The starting design is a 65-residue minibinder that lays a helix and two strands against a DUF4402 domain-containing protein from Alphaproteobacteria. All structures and outcomes here are computed, not measured.

Target: MTIFSTMRRAGIPVLACLLALPALADEPGGLVTGSFGDQPLELTVAPELSGATIIGNYADASLLASQMEGDQGPVNLELTINGELPAPGEMALTITFARDMGRNWTGDQDSLTLTLEEFTPGDGIVALKGTLTGQVSGGPSSETRPVTFSFDTRLEELD

Starting binder: MSEPDREPLKRLEHRNEKFAELVAASGELGAAALNVSIRLEGKWRPVVLYATLTEDGVTSRIEIQ

Structure prediction before any mutation:
């Protein structure tokens, strides 16, 4: 009985880029959909890397979402929102294309307009829904790109 | 000292710990990075979260730019 040489593998390293289990309505998760320039994106919230805090009427939310499959490889989107409800005035967006040397595209309230439809705490969750449109800049030549995103997400309420 | 000015850094450290945990759970050896933003002293600061998984475990660090 030869135990260790089970096979000369053709052997494929397992690349499990699966599995966002779909969140139930009362769990953290959600989608961010939209476009970066002409490129459509559909990103799934990473619940463990997202969250929101509300102190009085001041909101502080961080939303991270990823698209793991696509022609451009993995894409990360991170949105941070700060300010007083119902219309927080400060935000920053970072979009990173992992296969392009960690390429970053960024924008803030000077180039982006945030329209919140929902920012509602309850039962340890913050429902965060809205749209974001405007311009980001970055890439190898400090270029600009138009962006439009809709998000319908549920974030863990953090203390 | 200003205690409210330290809360974003504490949350960033927590986020990096969660990032390191996800990298370790993936089982994929190598380095990973995550670009985020943090609001400090009225300014947006770019941040890179780093995590590296080797056969000896995961290490991580935060770079505020």
């Amino acid at each position: 009985m030869t135990i260790f040489s089970t096979m000369r593998r053709a052997g494929i390293p397992v690349l499990a880029c699966l599995l966002a289990l779909p969140a139930l309505a009362d769990e953290p998760g959600g989608l961010v959909t939209g476009s970066f320039g002409d490129q459509p994106l559909e990103l799934t919230v990473a619940p463990e890397l997202s969250g929101a805090t509300i102190i009085g009427n001041y909101a502080d939310a961080s939303l991270l979402a990823s698209q793991m499959e696509g022609d451009q490889g993995p894409v990360n989107l991170e949105l941070t929102i700060n300010g007083e409800l119902p219309a927080p005035g400060e935000m920053a967006l970072t979009i990173t294309f992992a296969r392009d040397m960690g390429r970053n595209w960024t924008g803030d309230q000077d180039s982006l307009t945030l329209t919140l439809e929902e920012f509602t705490p309850g039962d340890g969750i913050v429902a965060l829904k809205g749209t974001l449109t405007g311009q980001v800049s970055g890439g190898p030549s400090s270029e600009t790109r138009p962006v439009t995103f809709s998000f319908d997400t549920r974030l863990e309420e953090l203390d | 000292m200003s205690e409210p000015d330290r809360e974003p850094l504490k949350r960033l450290e927590h986020r990096n710990e969660k990032f390191a945990e996800l990298v370790a759970a993936s089982g994929e050896l190598g380095a990973a990075a995550l670009n985020v933003s943090i609001r400090l002293e009225g300014k947006w600061r770019p941040v890179v979260l780093y995590a590296t998984l080797t056969e000896d475990g995961v290490t991580s660090r935060i770079e505020i730019q």

On the binder's helix, Arg11 and Arg15 form salt bridges with target Asp60 and Glu78, while Phe19 and Leu22 rest on target Leu49. The first strand runs past target Glu78, and the second sets Trp44 against target Thr80, Ala92 and their neighbours. Each mutant is compared with the parent sequence, the best design so far. Substituted residues are always the binder's, and the residues they touch are the target's.

Is predicted binding gained or reduced with Leu34 to Val and Ser37 to Ala? Leu34 touches target Leu64 and Asn76, and Ser37 hydrogen-bonds to Glu78 and Thr94.

Result: Greatly reduced. No reliable pose emerges, perhaps because the mutant shortens a hydrophobic contact and removes a hydroxyl.

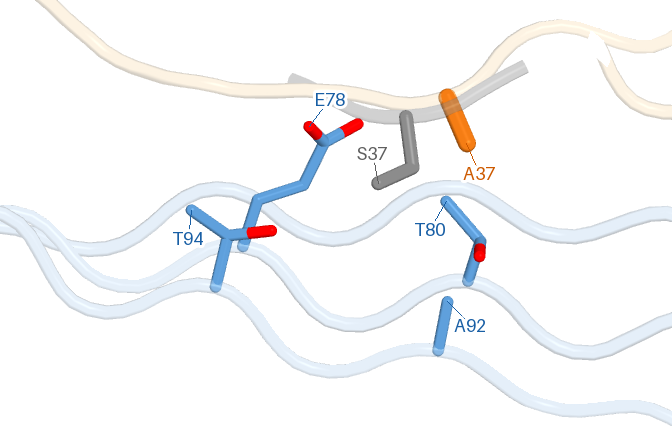
Ser37 to Ala near target Glu78 and Thr94, with the old side chain gray, the new one orange and target residues blue. Here and below, any dashes link polar atoms that lie close in one sampled model; the text follows the consensus of the predictions, so the two can differ.

Would Arg11 to Lys, Arg15 to Lys and Glu28 to Val give a better binder? The arginines pair with target Asp60 and Glu78; Glu28 has no steady partner.

Result: No, a much worse predicted binder, with no dependable placement. Lysine keeps the charge but may not reproduce Arg15's bonds to both Glu78 and the Leu49 backbone.

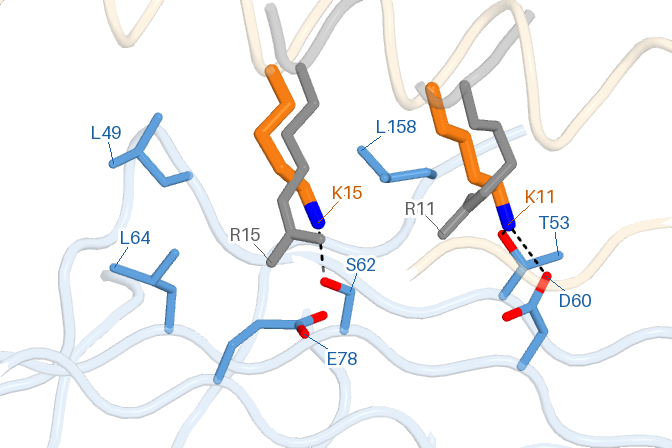
Arg11 to Lys and Arg15 to Lys near target Asp60 and Glu78.

Are Arg11 to Lys and Asn35 to Phe better, worse or equivalent? Arg11 pairs with target Asp60, and Asn35 hydrogen-bonds to Thr96 and Asn104.

Result: Far better in the prediction, and this becomes the parent sequence. In a shifted pose, Lys11 keeps the salt bridge, bonds to Ser62 and touches Leu158, while Phe35 lies against Thr96, Met101 and Asn104. Burying the ring plausibly helps, though either substitution could contribute.

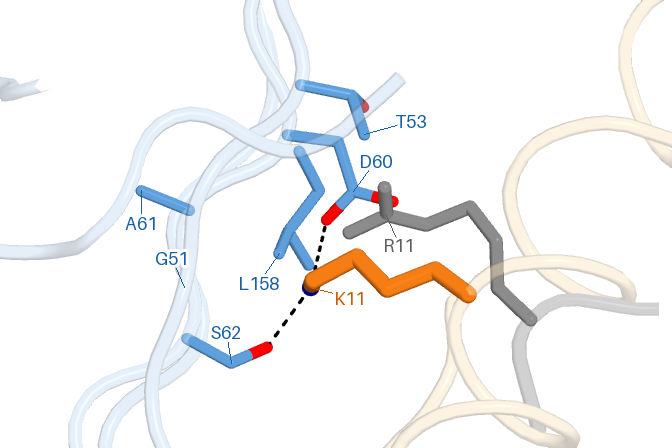
Arg11 to Lys near target Asp60, Ser62 and Leu158.

Is the mutant with Pro8 to His, Leu34 to Ile and Val36 to Tyr stronger than the parent sequence? Pro8 grazes target Asp60, Leu34 touches Leu49 and Leu64, and Val36 meets Glu78.

Result: No, predicted to be far weaker. No clear pose forms; isoleucine's branching may fit the target's leucines poorly.

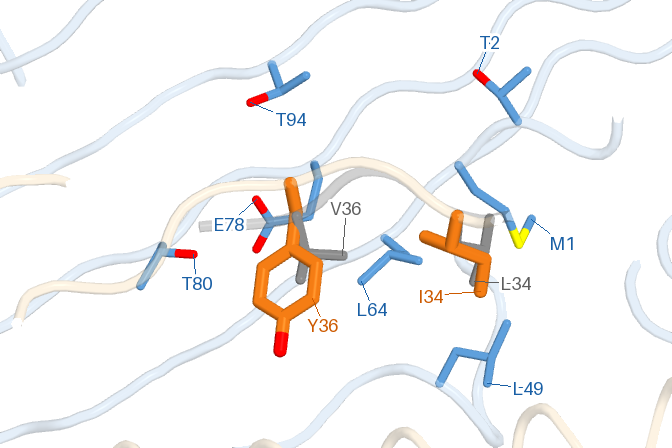
Leu34 to Ile and Val36 to Tyr near target Leu49, Leu64 and Glu78.

Is binding gained or reduced with Lys10 to Asn, Phe35 to Ile and Ser37 to Lys? Lys10 brushes target Asp159, Phe35 covers Met101, and Ser37 bonds to Glu78 and Thr94.

Result: Predicted binding is sharply reduced. The binder docks differently, with Ile35 unengaged and Lys37 only skimming Ser62 and Glu78, suggesting that the strand has lost two footholds.

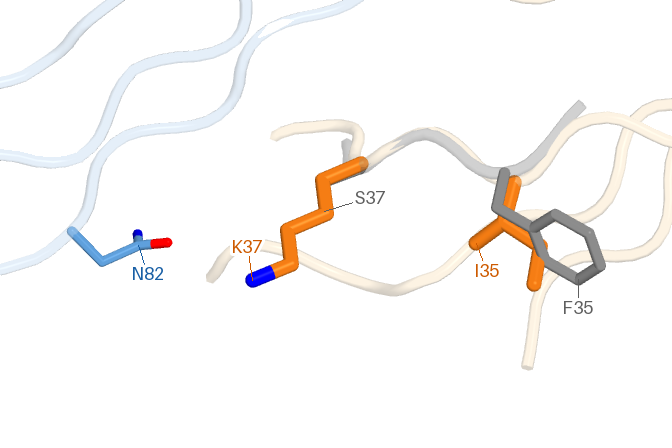
Phe35 to Ile and Ser37 to Lys with target Asn82, the old binder overlaid on the new pose.

Would Glu28 to Gln, Leu34 to Val and Trp44 to Arg improve the binder? Glu28 grazes target Arg9, Leu34 meets Leu49 and Leu64, and Trp44 packs broadly while bonding to Gln109 and the Met91 backbone.

Result: No, the prediction is much worse, without a settled pose. Arginine probably cannot replace the broad indole ring, and valine may add to the loss.

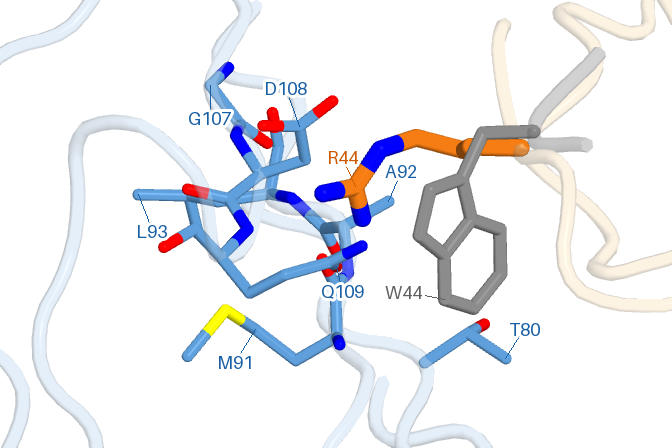
Trp44 to Arg near target Met91 and Gln109, overlaid on the earlier pose.

Are Glu7 to Lys, Val36 to Thr and Arg39 to Val better, worse or equivalent? Glu7 touches target Ile55, Val36 meets Glu78, and Arg39 lies against Asn82 and Glu90.

Result: Far worse as modelled, with no trustworthy pose to explain why. Valine may be too short to replace Arg39.

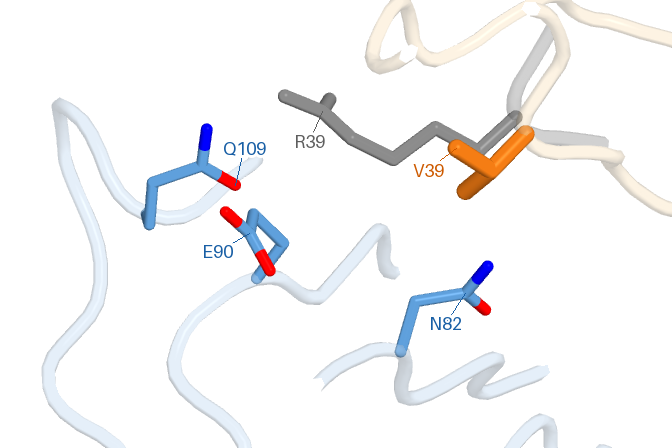
Arg39 to Val near target Asn82 and Glu90, overlaid on the earlier pose.

Does the mutant with Lys10 to Arg and Phe35 to Gly bind more strongly? Lys10 brushes target Asp159, and Phe35 covers Thr96, Met101 and Asn104.

Result: No, predicted binding is much weaker. Arg10 finds no steady partner, Gly35 makes only glancing contacts, and the pose shifts. Losing the ring is the likely cost.

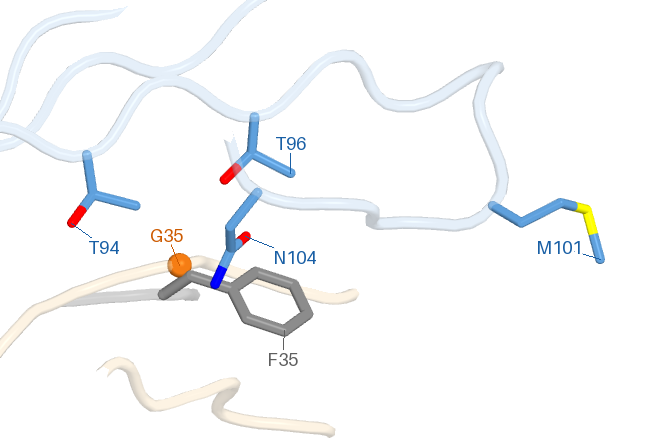
Phe35 to Gly near target Thr96, Met101 and Asn104.

Is binding gained or reduced with Glu7 to Met, Ser37 to Tyr and Trp44 to Leu? Glu7 touches target Ile55, Ser37 bonds to Glu78 and Thr94, and Trp44 covers the surface around Ala92.

Result: Heavily reduced in the prediction, leaving the pose uncertain. Tyrosine may crowd the strand, and leucine lacks tryptophan's breadth and side-chain hydrogen bonding.

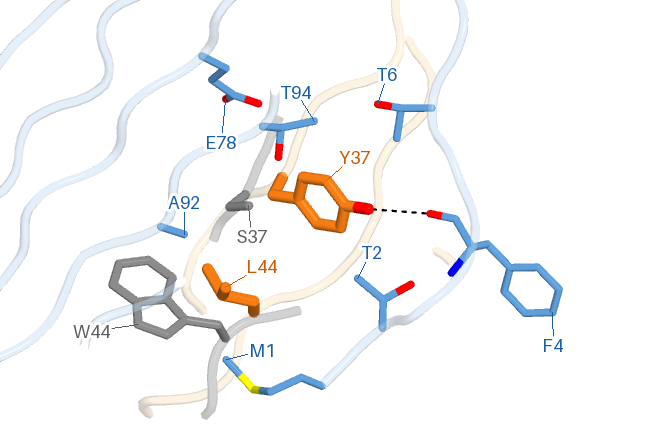
Trp44 to Leu and Ser37 to Tyr with target Glu78, Ala92 and Thr94.

Would Lys10 to Gln, Leu22 to Ile and Ser37 to Leu give a better binder? Lys10 grazes target Asp159, Leu22 rests on Glu48 and Leu49, and Ser37 bonds to Glu78 and Thr94.

Result: No, a far worse predicted binder, docked differently. Ile22 moves to Met68 and Pro74. Leu37 keeps the backbone bond to Glu78 but loses Thr94, which may need a polar partner.

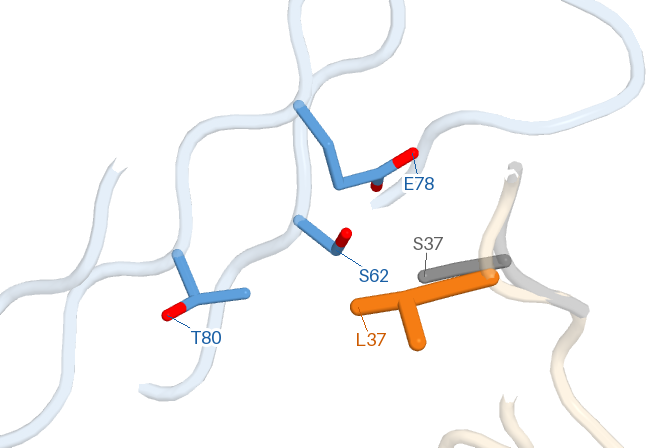
Ser37 to Leu near target Glu78 and Thr80, the old binder overlaid on the new pose.

Are Pro8 to Lys, Ala31 to Glu and Ser37 to Asn better, worse or equivalent? Pro8 and Ala31 lightly touch target Asp60 and Ile3 respectively, and Ser37 bonds to Glu78 and Thr94.

Result: Better as modelled, making this the parent sequence. The pose shifts, Lys8 hydrogen-bonds to Tyr58 and Asn82, and Asn37 keeps serine's bonds while adding another to Glu78 and touching Ala92. Glu31 makes only faint contacts, so the other two probably matter more.

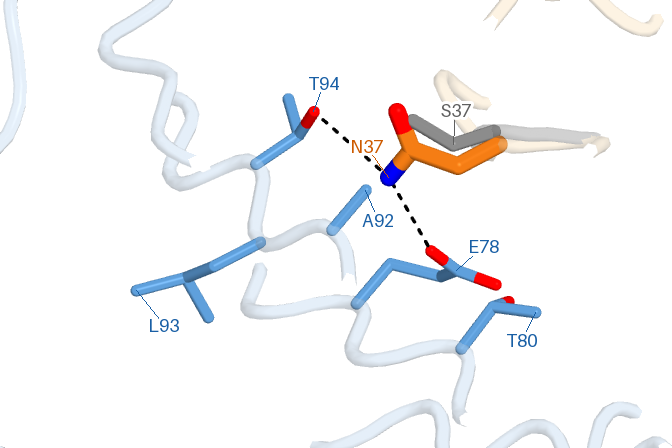
Ser37 to Asn near target Glu78, Ala92 and Thr94.

Is the mutant with Lys11 to Arg and Phe35 to Asn stronger than the parent sequence? Lys11 engages target Asp60, Ser62 and Leu158, and Phe35 covers the Met101 patch.

Result: No, predicted to be far weaker. Arg11 keeps the salt bridge but loses Ser62, and Asn35 merely grazes Glu78. This reversal supports the value of the earlier pair without separating its members.

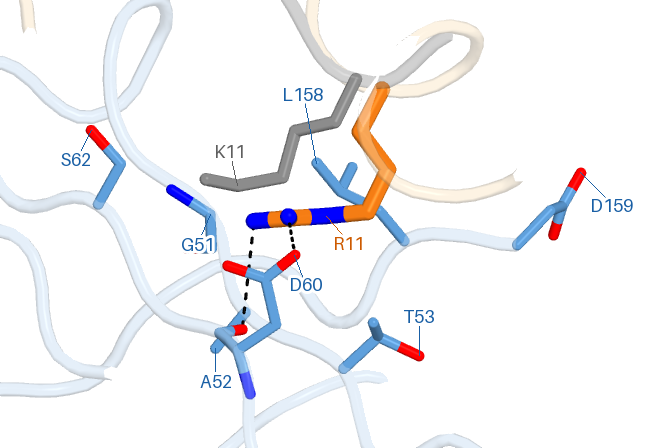
Lys11 to Arg near target Thr53, Asp60 and Ser62.

Is binding gained or reduced with Lys8 to Arg, Ala32 to Val and Phe35 to Pro? Lys8 bonds to target Tyr58 and Asn82, Ala32 skims Val14 and Ala16, and Phe35 covers the Met101 patch.

Result: Predicted binding is reduced. In a shifted pose, Arg8 keeps both hydrogen bonds but loses lysine's packing, and Pro35 touches only Asn104. Thinner packing may explain the decline.

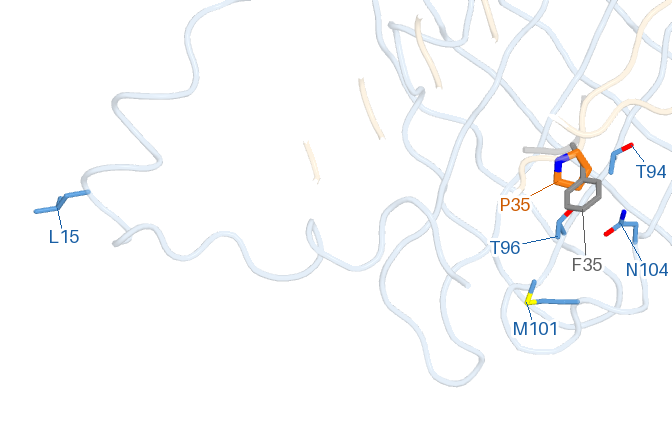
Phe35 to Pro near target Thr96, Met101 and Asn104.

Would Ser26 to Leu, Glu31 to Lys and Ala32 to Leu improve the binder? Ser26 touches target Ile3, and the other two brush Val14 and its neighbours.

Result: No, the prediction is much worse. The binder sits differently, with Leu26 on Met68, Pro74 and Met101, and Leu32 on Asn76 and Thr96. The added hydrophobic groups may favor a competing placement.

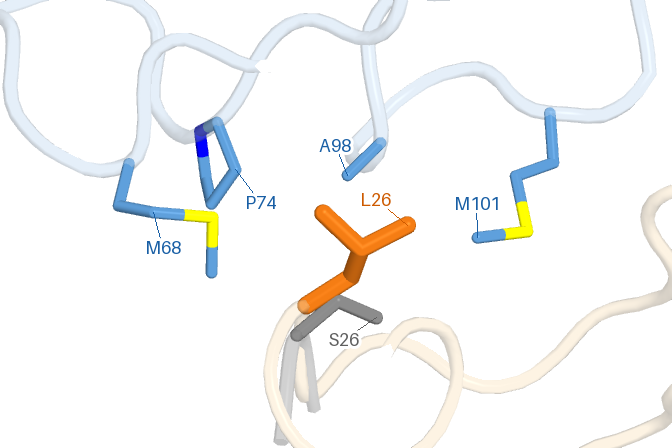
Ser26 to Leu near target Met68, Pro74 and Met101, the old binder overlaid on the new pose.

Are His14 to Asn, Leu29 to Phe and Leu34 to Met better, worse or equivalent? His14 touches target Leu158, Leu29 grazes Met7, and Leu34 meets Leu49 and Leu64.

Result: Far worse as computed. In a different pose, Asn14 and Phe29 lack steady contacts, and Met34 lands on Met68, Pro74 and Asn76. Leucine's shape may help position the strand.

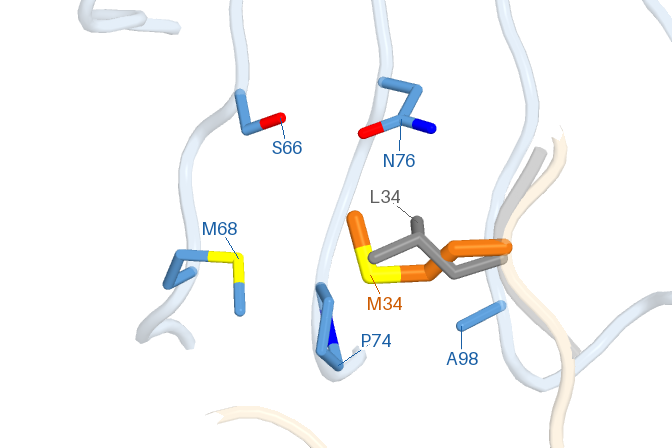
Leu34 to Met near target Met68, Pro74 and Asn76, the old binder overlaid on the new pose.

Is the mutant with Pro4 to Ile, Lys11 to His and Val36 to Tyr a stronger binder? Pro4 touches target Tyr58, Lys11 pairs with Asp60, and Val36 meets Glu78.

Result: No, predicted to be about equivalent, so the parent sequence stays. Ile4 adds Ile55, His11 bonds to Thr53 and the Asp159 backbone, and Tyr36 reaches Leu64 and the Leu49 backbone. These gains may offset the lost salt bridges to Asp60 and Glu78.

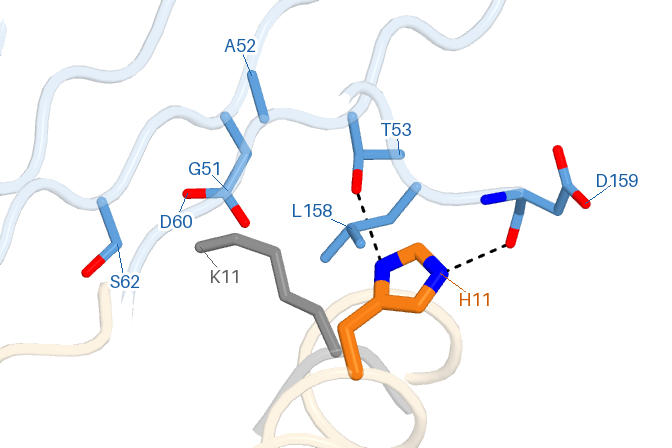
Lys11 to His near target Thr53, Asp60 and Asp159.

Is binding gained or reduced with Phe19 to Val and Phe35 to Ile? Phe19 rests on target Ala16, and Phe35 on the Met101 patch.

Result: Greatly reduced in the prediction, with no convincing pose. The smaller, branched side chains probably cannot cover what the rings do.

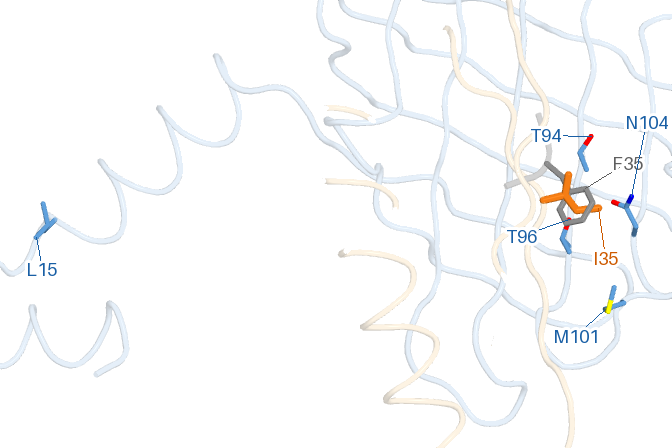
Phe35 to Ile near target Thr96, Met101 and Asn104.

Would Glu31 to Val and Leu34 to Arg give a better binder? Glu31 skims target Thr6, Pro13 and Val14, while Leu34 meets Leu49 and Leu64.

Result: No, a far worse predicted binder that cannot be placed reliably. Putting a charge against two leucines is probably costly.

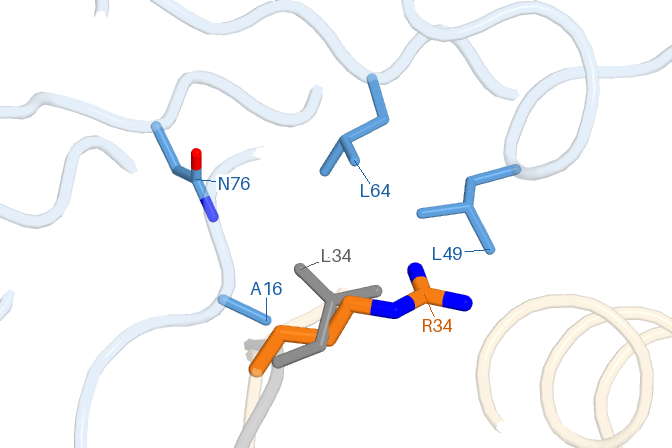
Leu34 to Arg near target Leu49 and Leu64, overlaid on the earlier pose.

Are Glu28 to Ile and Ala32 to Ser better, worse or equivalent? Glu28 touches target Ser5, and Ala32 brushes Val14 and Ala16.

Result: About equivalent as modelled, and the parent sequence stays. Neither new residue holds a steady contact, suggesting that these side chains contribute little.

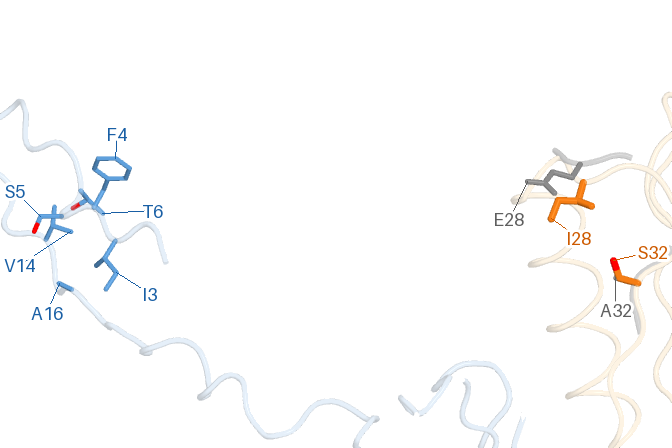
Glu28 to Ile and Ala32 to Ser near target Ser5, Val14 and Ala16.

The best design overall carries Pro8 to Lys, Arg11 to Lys, Ala31 to Glu, Asn35 to Phe and Ser37 to Asn. It is predicted to be far better than the start, with a confidently modelled interface.

Final binder: MSEPDREKLKKLEHRNEKFAELVAASGELGEAALFVNIRLEGKWRPVVLYATLTEDGVTSRIEIQ

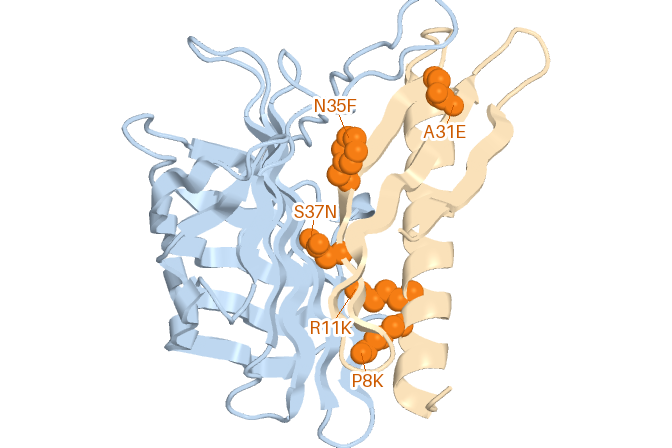
The final complex, with the target pale blue, the binder pale orange and the substituted side chains as orange spheres.

The predictions favor a binder strand with leucine at 34 against target Leu49 and Leu64, phenylalanine at 35 over Thr96, Met101 and Asn104, and a compact polar residue at 37, such as asparagine, for Glu78 and Thr94. They also favor keeping binder Trp44 on the surface around target Ala92, and binder Arg39 beside target Glu90. On the helix, they favor Lys8, Lys11 and Arg15 facing target Tyr58, Asp60 and Glu78 respectively, although histidine at 11 is tolerated in one combination.

The predictions disfavor replacing binder Leu34, removing the rings at 35 or 44, and putting bulky side chains at 37. Because every mutant combines substitutions, these preferences for individual positions remain inferences.